# Fitting an antibody Fv to the helical face of MW0995

The surface that this antibody Fv covered on its target, the UPF0358 protein MW0995 of Staphylococcus aureus, was mostly helical and ended in a short C-terminal loop. Acidic and basic side chains lay across it, interspersed with methionines, leucines and other nonpolar residues. All structures and binding outcomes described here were computed predictions, and none was measured.

Target sequence: MAKQATMKNAALKQLTKDADEILHLIKVQLDNLTLPSCPLYEEVLDTQMFGLQKEVDFAVKLGLVDREDGKQIMLRLEKELSKLHEAFTLV

Starting Fv: VH: QVQLVQSGAEVKKPGASVKVSCKASGYTFTDYDMHWVRQAPGQGLEWVGWISPDFGDTFYAQKFRGRVTMTRDTSISTAYMELSRLRSDDTAVYYCARGYLDTLYSVGALNPWGRGTLVTVSS VL: QAVLTQPPSVSGAPGQRVTISCTGSSSKIGRRNLFHWYQQLPGTAPKLLIYENNQRPSGVPDRFSGSKSGTSASLAITGLQAEDEADYYCQSTRRYYKFVVFGGGTQLTVL

Backbone model:
Amino acid sequence: MAKQATMKNAALKQLTKDADEILHLIKVQLDNLTLPSCPLYEEVLDTQMFGLQKEVDFAVKLGLVDREDGKQIMLRLEKELSKLHEAFTLV
Amino acid sequence: QVQLVQSGAEVKKPGASVKVSCKASGYTFTDYDMHWVRQAPGQGLEWVGWISPDFGDTFYAQKFRGRVTMTRDTSISTAYMELSRLRSDDTAVYYCARGYLDTLYSVGALNPWGRGTLVTVSS
Amino acid sequence: QAVLTQPPSVSGAPGQRVTISCTGSSSKIGRRNLFHWYQQLPGTAPKLLIYENNQRPSGVPDRFSGSKSGTSASLAITGLQAEDEADYYCQSTRRYYKFVVFGGGTQLTVL
Repeated sequence: MAKQATMKNAALKQLTKDADEILHLIKVQLDNLTLPSCPLYEEVLDTQMFGLQKEVDFAVKLGLVDREDGKQIMLRLEKELSKLHEAFTLV
Repeated sequence: QVQLVQSGAEVKKPGASVKVSCKASGYTFTDYDMHWVRQAPGQGLEWVGWISPDFGDTFYAQKFRGRVTMTRDTSISTAYMELSRLRSDDTAVYYCARGYLDTLYSVGALNPWGRGTLVTVSS
Repeated sequence: QAVLTQPPSVSGAPGQRVTISCTGSSSKIGRRNLFHWYQQLPGTAPKLLIYENNQRPSGVPDRFSGSKSGTSASLAITGLQAEDEADYYCQSTRRYYKFVVFGGGTQLTVL
């Protein structure tokens, strides 16, 4: 149905936008590693990732987003988080 | 039954390359990351990196970056790790290990592990 | 500069309780880090023993337990048995962060 396809497109677009906002936060931290590490910033990223996880889970359960697209959204962020964590362990 | 079956032992000379395979069975190969971990004789565990089988994305530990390549063939549920410009201190058992999931997202534990592939680098 | 520090060895008599520490560097290990533990019997691959600080996979006896305090973790083994003689590794991760750090390992000897 055209309504369902429109809702699927809107859901994926919104999830991508939400993911891009988190990606920006990760990249800002990556670019500013010389600043003192802040426990609050770690909590903000954890909270944002948890929120996105729940949004993706909800969209997949409702059939609005394919499971593979949900995984790709999370993987893109998880790869950048791997870079960030490595950077902190090397400092 | 989830299983990771690795290729057999390899003997190589310094400067050569080695490619180790890890065939997965008993689960949906593309749902879980594959990690590679090595252990030199008498030494501890050293993480090499991961590959996401569904998208081919990789992340390599800095020590191996530039010398390691991880790939996969989803049609045969097999992951590969290739290490180039081998040195004698690359002698180790190389393990593949499946990333542990809670729903769609990795929690970072490794289960199960392959039995390991001994790579010996000697002149 | 080790991120996770384990004692190189611990020992205990059969029936006793032993603990293995995994001390995280507070500058590199956050309070939200998760800890996992692996048992490696001689000549074998590591086996997941404890995940997410204190969870046991199916088939792991309840005499193995894990705990976390701040940026450090502890593995406890009660009712020590000869077959527990092995190397034990801690691992630290963050949920969503696919970066793996191992401790140096601890050799447990059963006297």

The prefixes H: and L: mark the binder's heavy and light chains, and residues without a prefix belong to the target. Numbering runs sequentially along each chain and follows no antibody scheme.

## The charged patches around K71 and E78

The first variant combined H:D31->R/H:D54->T/L:K98->R. In the starting design, H:D31 of CDR-H1 formed salt bridges with R67 and K71, while H:D54 of CDR-H2 paired with K71 but lay near the like-charged E68. L:K98 of CDR-L3 paired with E78 and made a backbone hydrogen bond to S82.

Together, the mutations were expected to improve binding, and all were carried forward. H:R31 rested against R67 despite their shared charge, and H:T54 hydrogen-bonded to K71. L:R98 kept the lysine's contacts and also reached L75. Less repulsion near E68 or the arginine's broader contact may have helped, but this variant could not separate their effects.

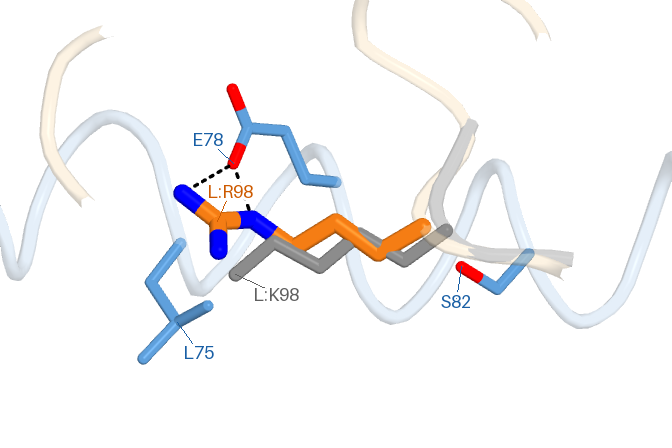
L:K98->R beside target residues L75, E78 and S82, with the old side chain in gray, the new one in orange and the target's residues in blue. Dashes in these pictures mark polar contacts in a single prediction; some don't hold up in repeat predictions, and the text doesn't count them.

## The light chain near L81 and H85

L:G30->S changed a CDR-L1 glycine that had no lasting contact with the target. In summary, the prediction was an improvement, and the serine was kept. It made no steady contact either, although H:Y105 now met Q53 and H:S106 gained a backbone hydrogen bond to E78, while several hydrogen bonds to K71 disappeared. Serine is less flexible than glycine and may have steadied the loop, but the contacts gave no direct explanation.

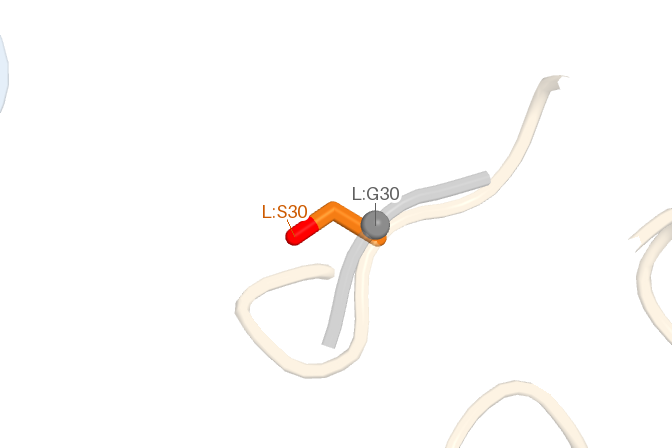
L:G30->S, with no target residue near enough to be drawn.

L:Y97->I replaced a CDR-L3 tyrosine that lay against L81 and H85. This variant was predicted to be a stronger binder than the best design so far and took its place. The isoleucine touched the same residues, suggesting that a compact, branched hydrocarbon suited this patch better than a large ring with a polar tip.

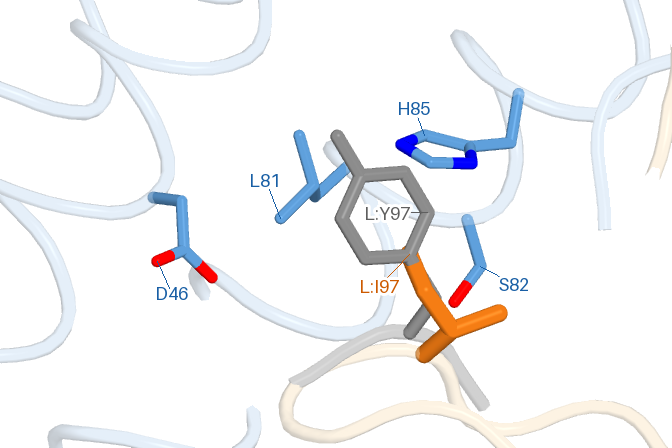
L:Y97->I among target residues D46, L81, S82 and H85.

## The margins of CDR-L1 and CDR-H3

L:N33->M altered a CDR-L1 asparagine with no steady partner on the target. Its computed binding outlook was likely neutral, so the asparagine stayed. The methionine only grazed H85, probably burying too little surface to matter.

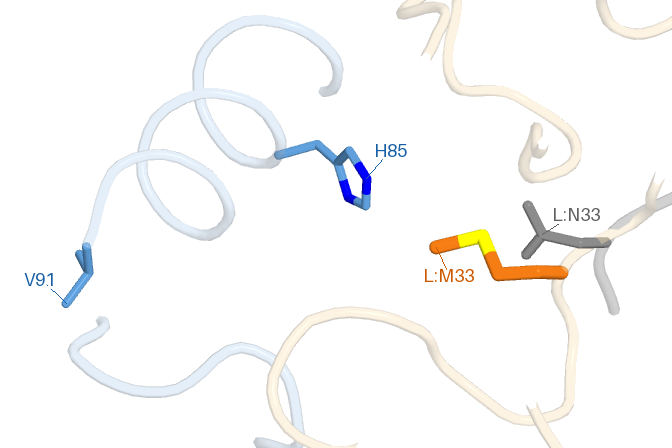
L:N33->M with target residues H85 and V91.

H:N111->G removed a CDR-H3 side chain that likewise made no regular contact. This form of the binder was modelled to grip the target about as tightly and was not adopted. The glycine also stayed clear of the target, so the amide seemed to contribute little.

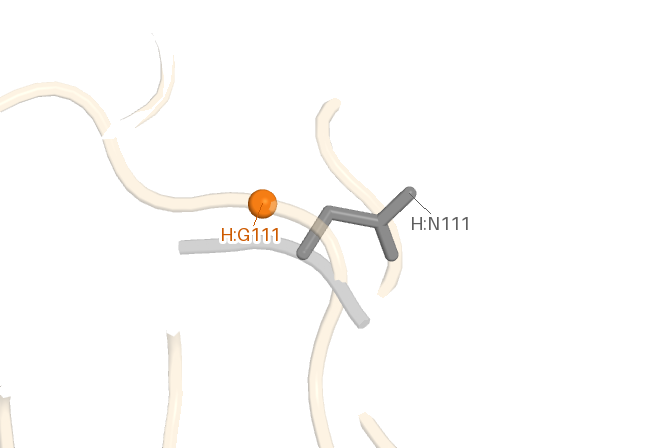
H:N111->G, with no target residue within drawing range.

## The helix running from E42 to Q53

L:R32->N/L:N33->Y/L:Y96->H changed CDR-L1 and CDR-L3 together. L:R32 had formed salt bridges with E43 and D46, and L:N33 had no steady contact. L:Y96 had nestled against M49, F50, Q53 and M74, hydrogen-bonding to Q53.

In this variant, predicted recognition of the target was about the same, and none of the mutations was kept. L:N32 hydrogen-bonded to D46, and L:Y33 found no partner. L:H96 touched M49, Q53 and E78, with a hydrogen bond to E78, while H:T103 gained hydrogen bonds to R67 and K71. The new polar contacts may have offset the lost charge pairing and nonpolar contact.

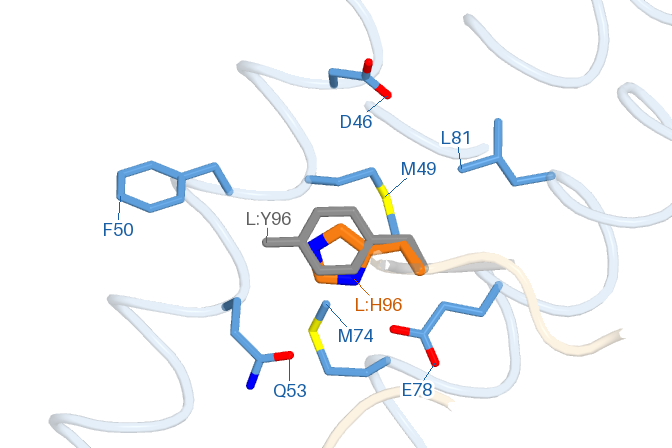
L:Y96->H amid target residues including M49, F50, Q53, M74 and E78.

L:R94->I replaced a CDR-L3 arginine that formed a salt bridge with E42 and leaned on H85. The mutation was expected to weaken binding and was set aside. The isoleucine merely brushed H85, and the binder shifted on the target. A short nonpolar side chain cannot pair with a carboxylate, so the loop had probably lost an electrostatic anchor.

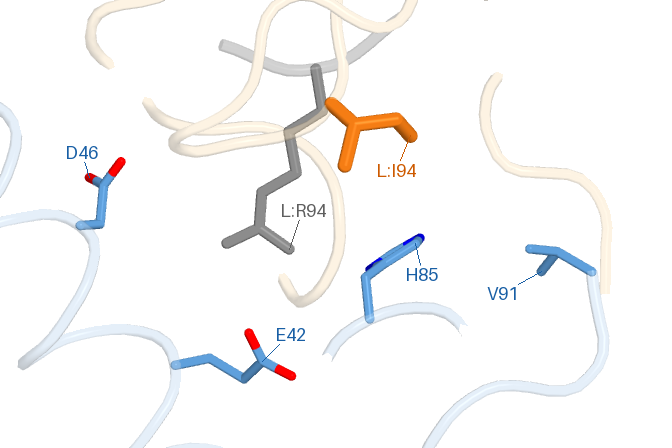
L:R94->I with target residues E42, D46, H85 and V91.

## The K71 patch and the target's C-terminal end

H:S52->V changed a CDR-H2 serine that hydrogen-bonded to K71. The prediction amounted to a slight setback, and the serine remained. The valine made contact with L75 but had no hydroxyl for K71, and nearby H:D57 lost its bonds to Q72 and K79. The added nonpolar contact apparently did not quite repay those losses.

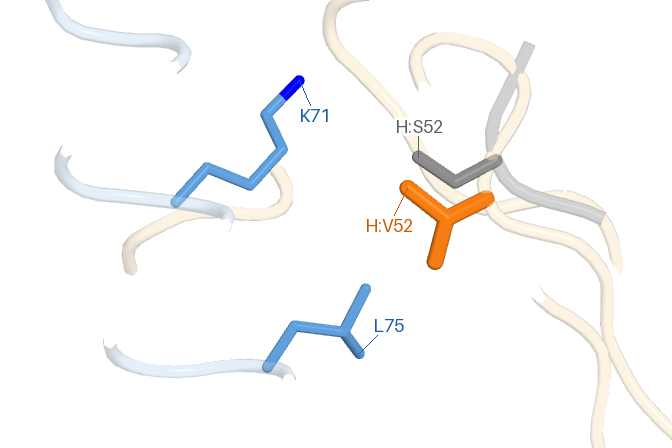
H:S52->V beside target residues K71 and L75.

L:N33->L placed leucine where the CDR-L1 asparagine had no lasting contact. In predicted binding, this variant was much like the best design so far, which stayed unchanged. The leucine did not engage the target either. As with methionine, extra hydrophobicity seemed to offer little here.

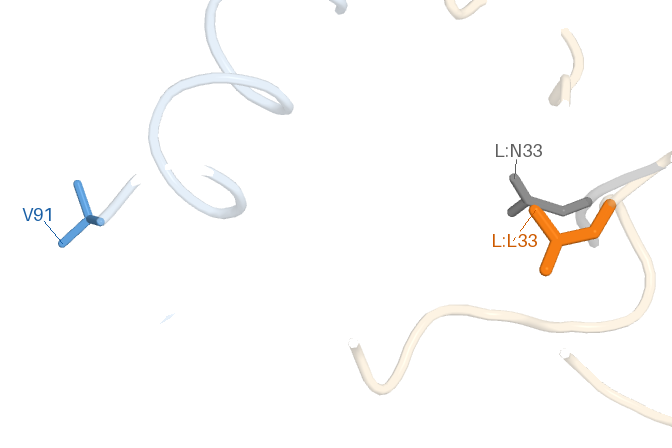
L:N33->L near target residue V91.

H:R31->D/L:S27->M/L:N33->W restored the starting aspartate in CDR-H1 and enlarged two CDR-L1 residues. H:R31 had rested against R67, whereas neither light-chain residue had a steady partner.

The modelled binding outlook was likely neutral, and the set was not carried forward. H:D31 formed a salt bridge with K71 but sat near the acidic E68. L:M27 reached L35, L:W33 lay against H85, and the binder moved on the target. Gains and losses may have cancelled, although the shift made individual effects hard to read.

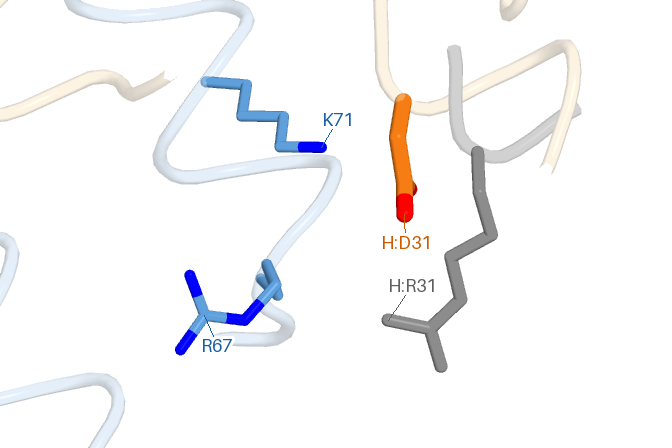
H:R31->D beside target residues R67 and K71.

H:T54->D on its own restored the starting residue in CDR-H2, where the threonine had been touching and hydrogen-bonding to E68. This form was predicted to hold the target about as tightly, so the threonine stayed. The aspartate paired with K71, while H:D33 lost its own salt bridge to that lysine, which looked like an even trade. The result also hinted that H:D54->T had not been the main source of the first variant's gain.

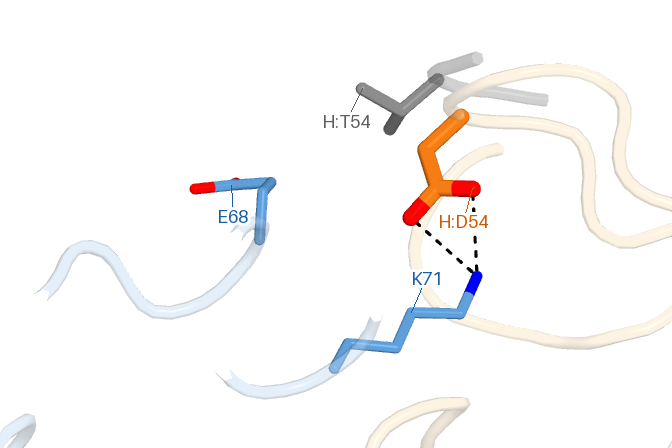
H:T54->D with target residues E68 and K71.

## CDR-L3 and CDR-H3

L:R94->H revisited the arginine that paired with E42 and touched H85. In this variant, computed recognition of the target was poorer, and the arginine was retained. The histidine hydrogen-bonded to D46 but formed no salt bridge. Histidine is shorter than arginine and mostly uncharged at neutral pH, so this result and the isoleucine's both suggested a need for reach and positive charge.

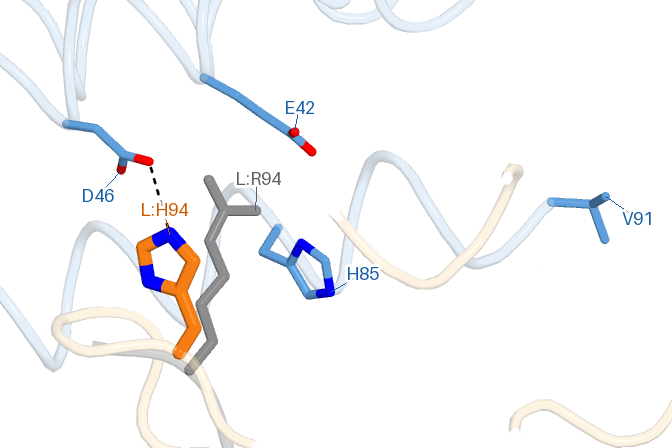
L:R94->H among target residues E42, D46, H85 and V91.

H:V107->S put a small polar residue in place of a CDR-H3 valine with no steady target contact. It was expected to weaken binding and was dropped. The serine also lacked a partner, while heavy-chain contacts around E68 and K71 rearranged. Direct contacts did not explain the loss, though the valine may have supported the loop's shape.

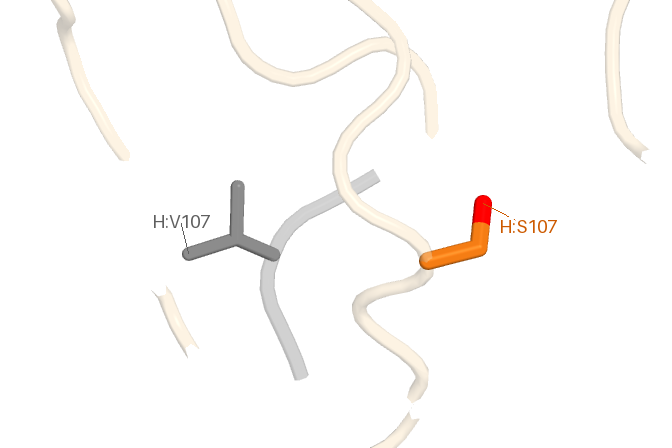
H:V107->S, with the old binder laid onto the new pose and no target residue close enough to show.

L:V100->S made the same substitution in CDR-L3, again at a valine without a regular target partner. The computed verdict was an improvement, and the mutation was carried forward. The serine made no lasting contact itself. Elsewhere, H:F55 settled against K71 and L75 and H:R31 gained a backbone hydrogen bond to K71, while other polar links to K71 and Q72 were lost. The benefit was presumably indirect, perhaps through the way the loops were seated.

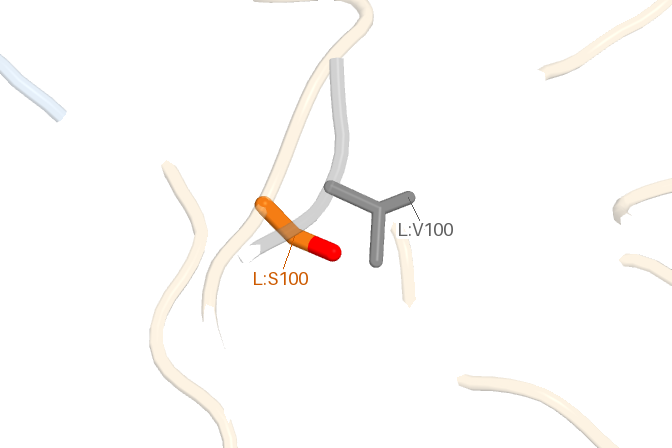
L:V100->S, with no target residue near enough to appear.

H:T103->S removed a methyl group from a CDR-H3 threonine that only skimmed R67 and K71. This variant was predicted to be a weaker binder than the best design so far and was not kept. The serine skimmed the same residues, but neighbouring H:L104 lost its contact with K71. The branched threonine may have helped hold that neighbour in place.

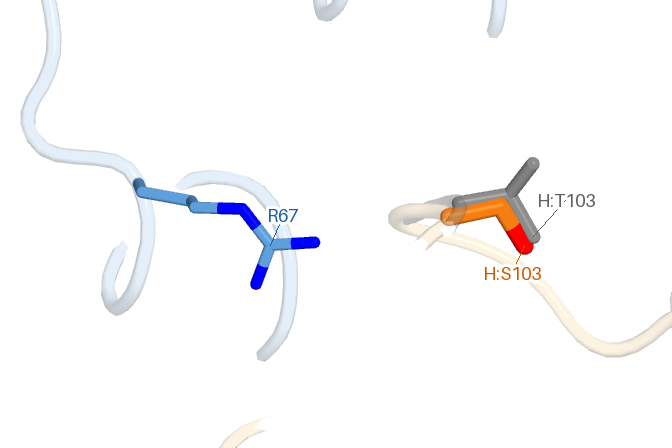
H:T103->S beside target residue R67.

## The whole interface

The best design overall carried H:D31->R/H:D54->T/L:G30->S/L:Y97->I/L:K98->R/L:V100->S. It was predicted to bind far better than the start, and its interface was modelled with confidence.

Final Fv: VH: QVQLVQSGAEVKKPGASVKVSCKASGYTFTRYDMHWVRQAPGQGLEWVGWISPTFGDTFYAQKFRGRVTMTRDTSISTAYMELSRLRSDDTAVYYCARGYLDTLYSVGALNPWGRGTLVTVSS VL: QAVLTQPPSVSGAPGQRVTISCTGSSSKISRRNLFHWYQQLPGTAPKLLIYENNQRPSGVPDRFSGSKSGTSASLAITGLQAEDEADYYCQSTRRYIRFSVFGGGTQLTVL

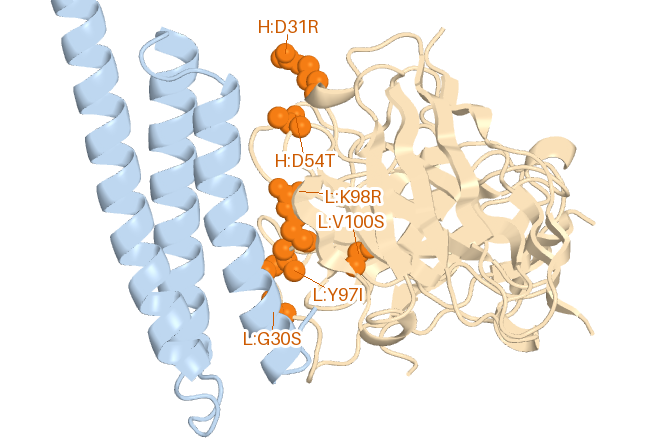
The final complex, with the target in pale blue, the binder in pale orange and the side chains that differ from the start as orange spheres.

The predictions favored long, positive light-chain side chains facing the target's acidic residues. The clearest case was L:R94, near E42 and D46. In the final model, L:R32 also paired with E43 and D46, and L:R98 with E78, although neither was tested alone. Beside these charges, compact L:I97 was preferred to tyrosine against L81 and H85. Aromatic L:Y96 covered the patch around M49, F50 and M74, and L:F99 lay along the target's C-terminal end.

On the heavy chain, the favored design set H:W50 and H:F55 against L75, and H:L104 against V60, R67 and K71. Salt bridges bordered them, joining H:D57 to K79, H:D102 to R67 and H:R65 to E86. Among positions with little or no target contact, the predictions favored serine at L:30 and L:100, and branched side chains at H:T103 and H:V107.

The changes to avoid, by these predictions, were removing the charge at L:94, trimming H:103 or H:107 to serine and, more mildly, replacing the small polar H:S52 with valine. Larger side chains at L:33 brought no predicted benefit.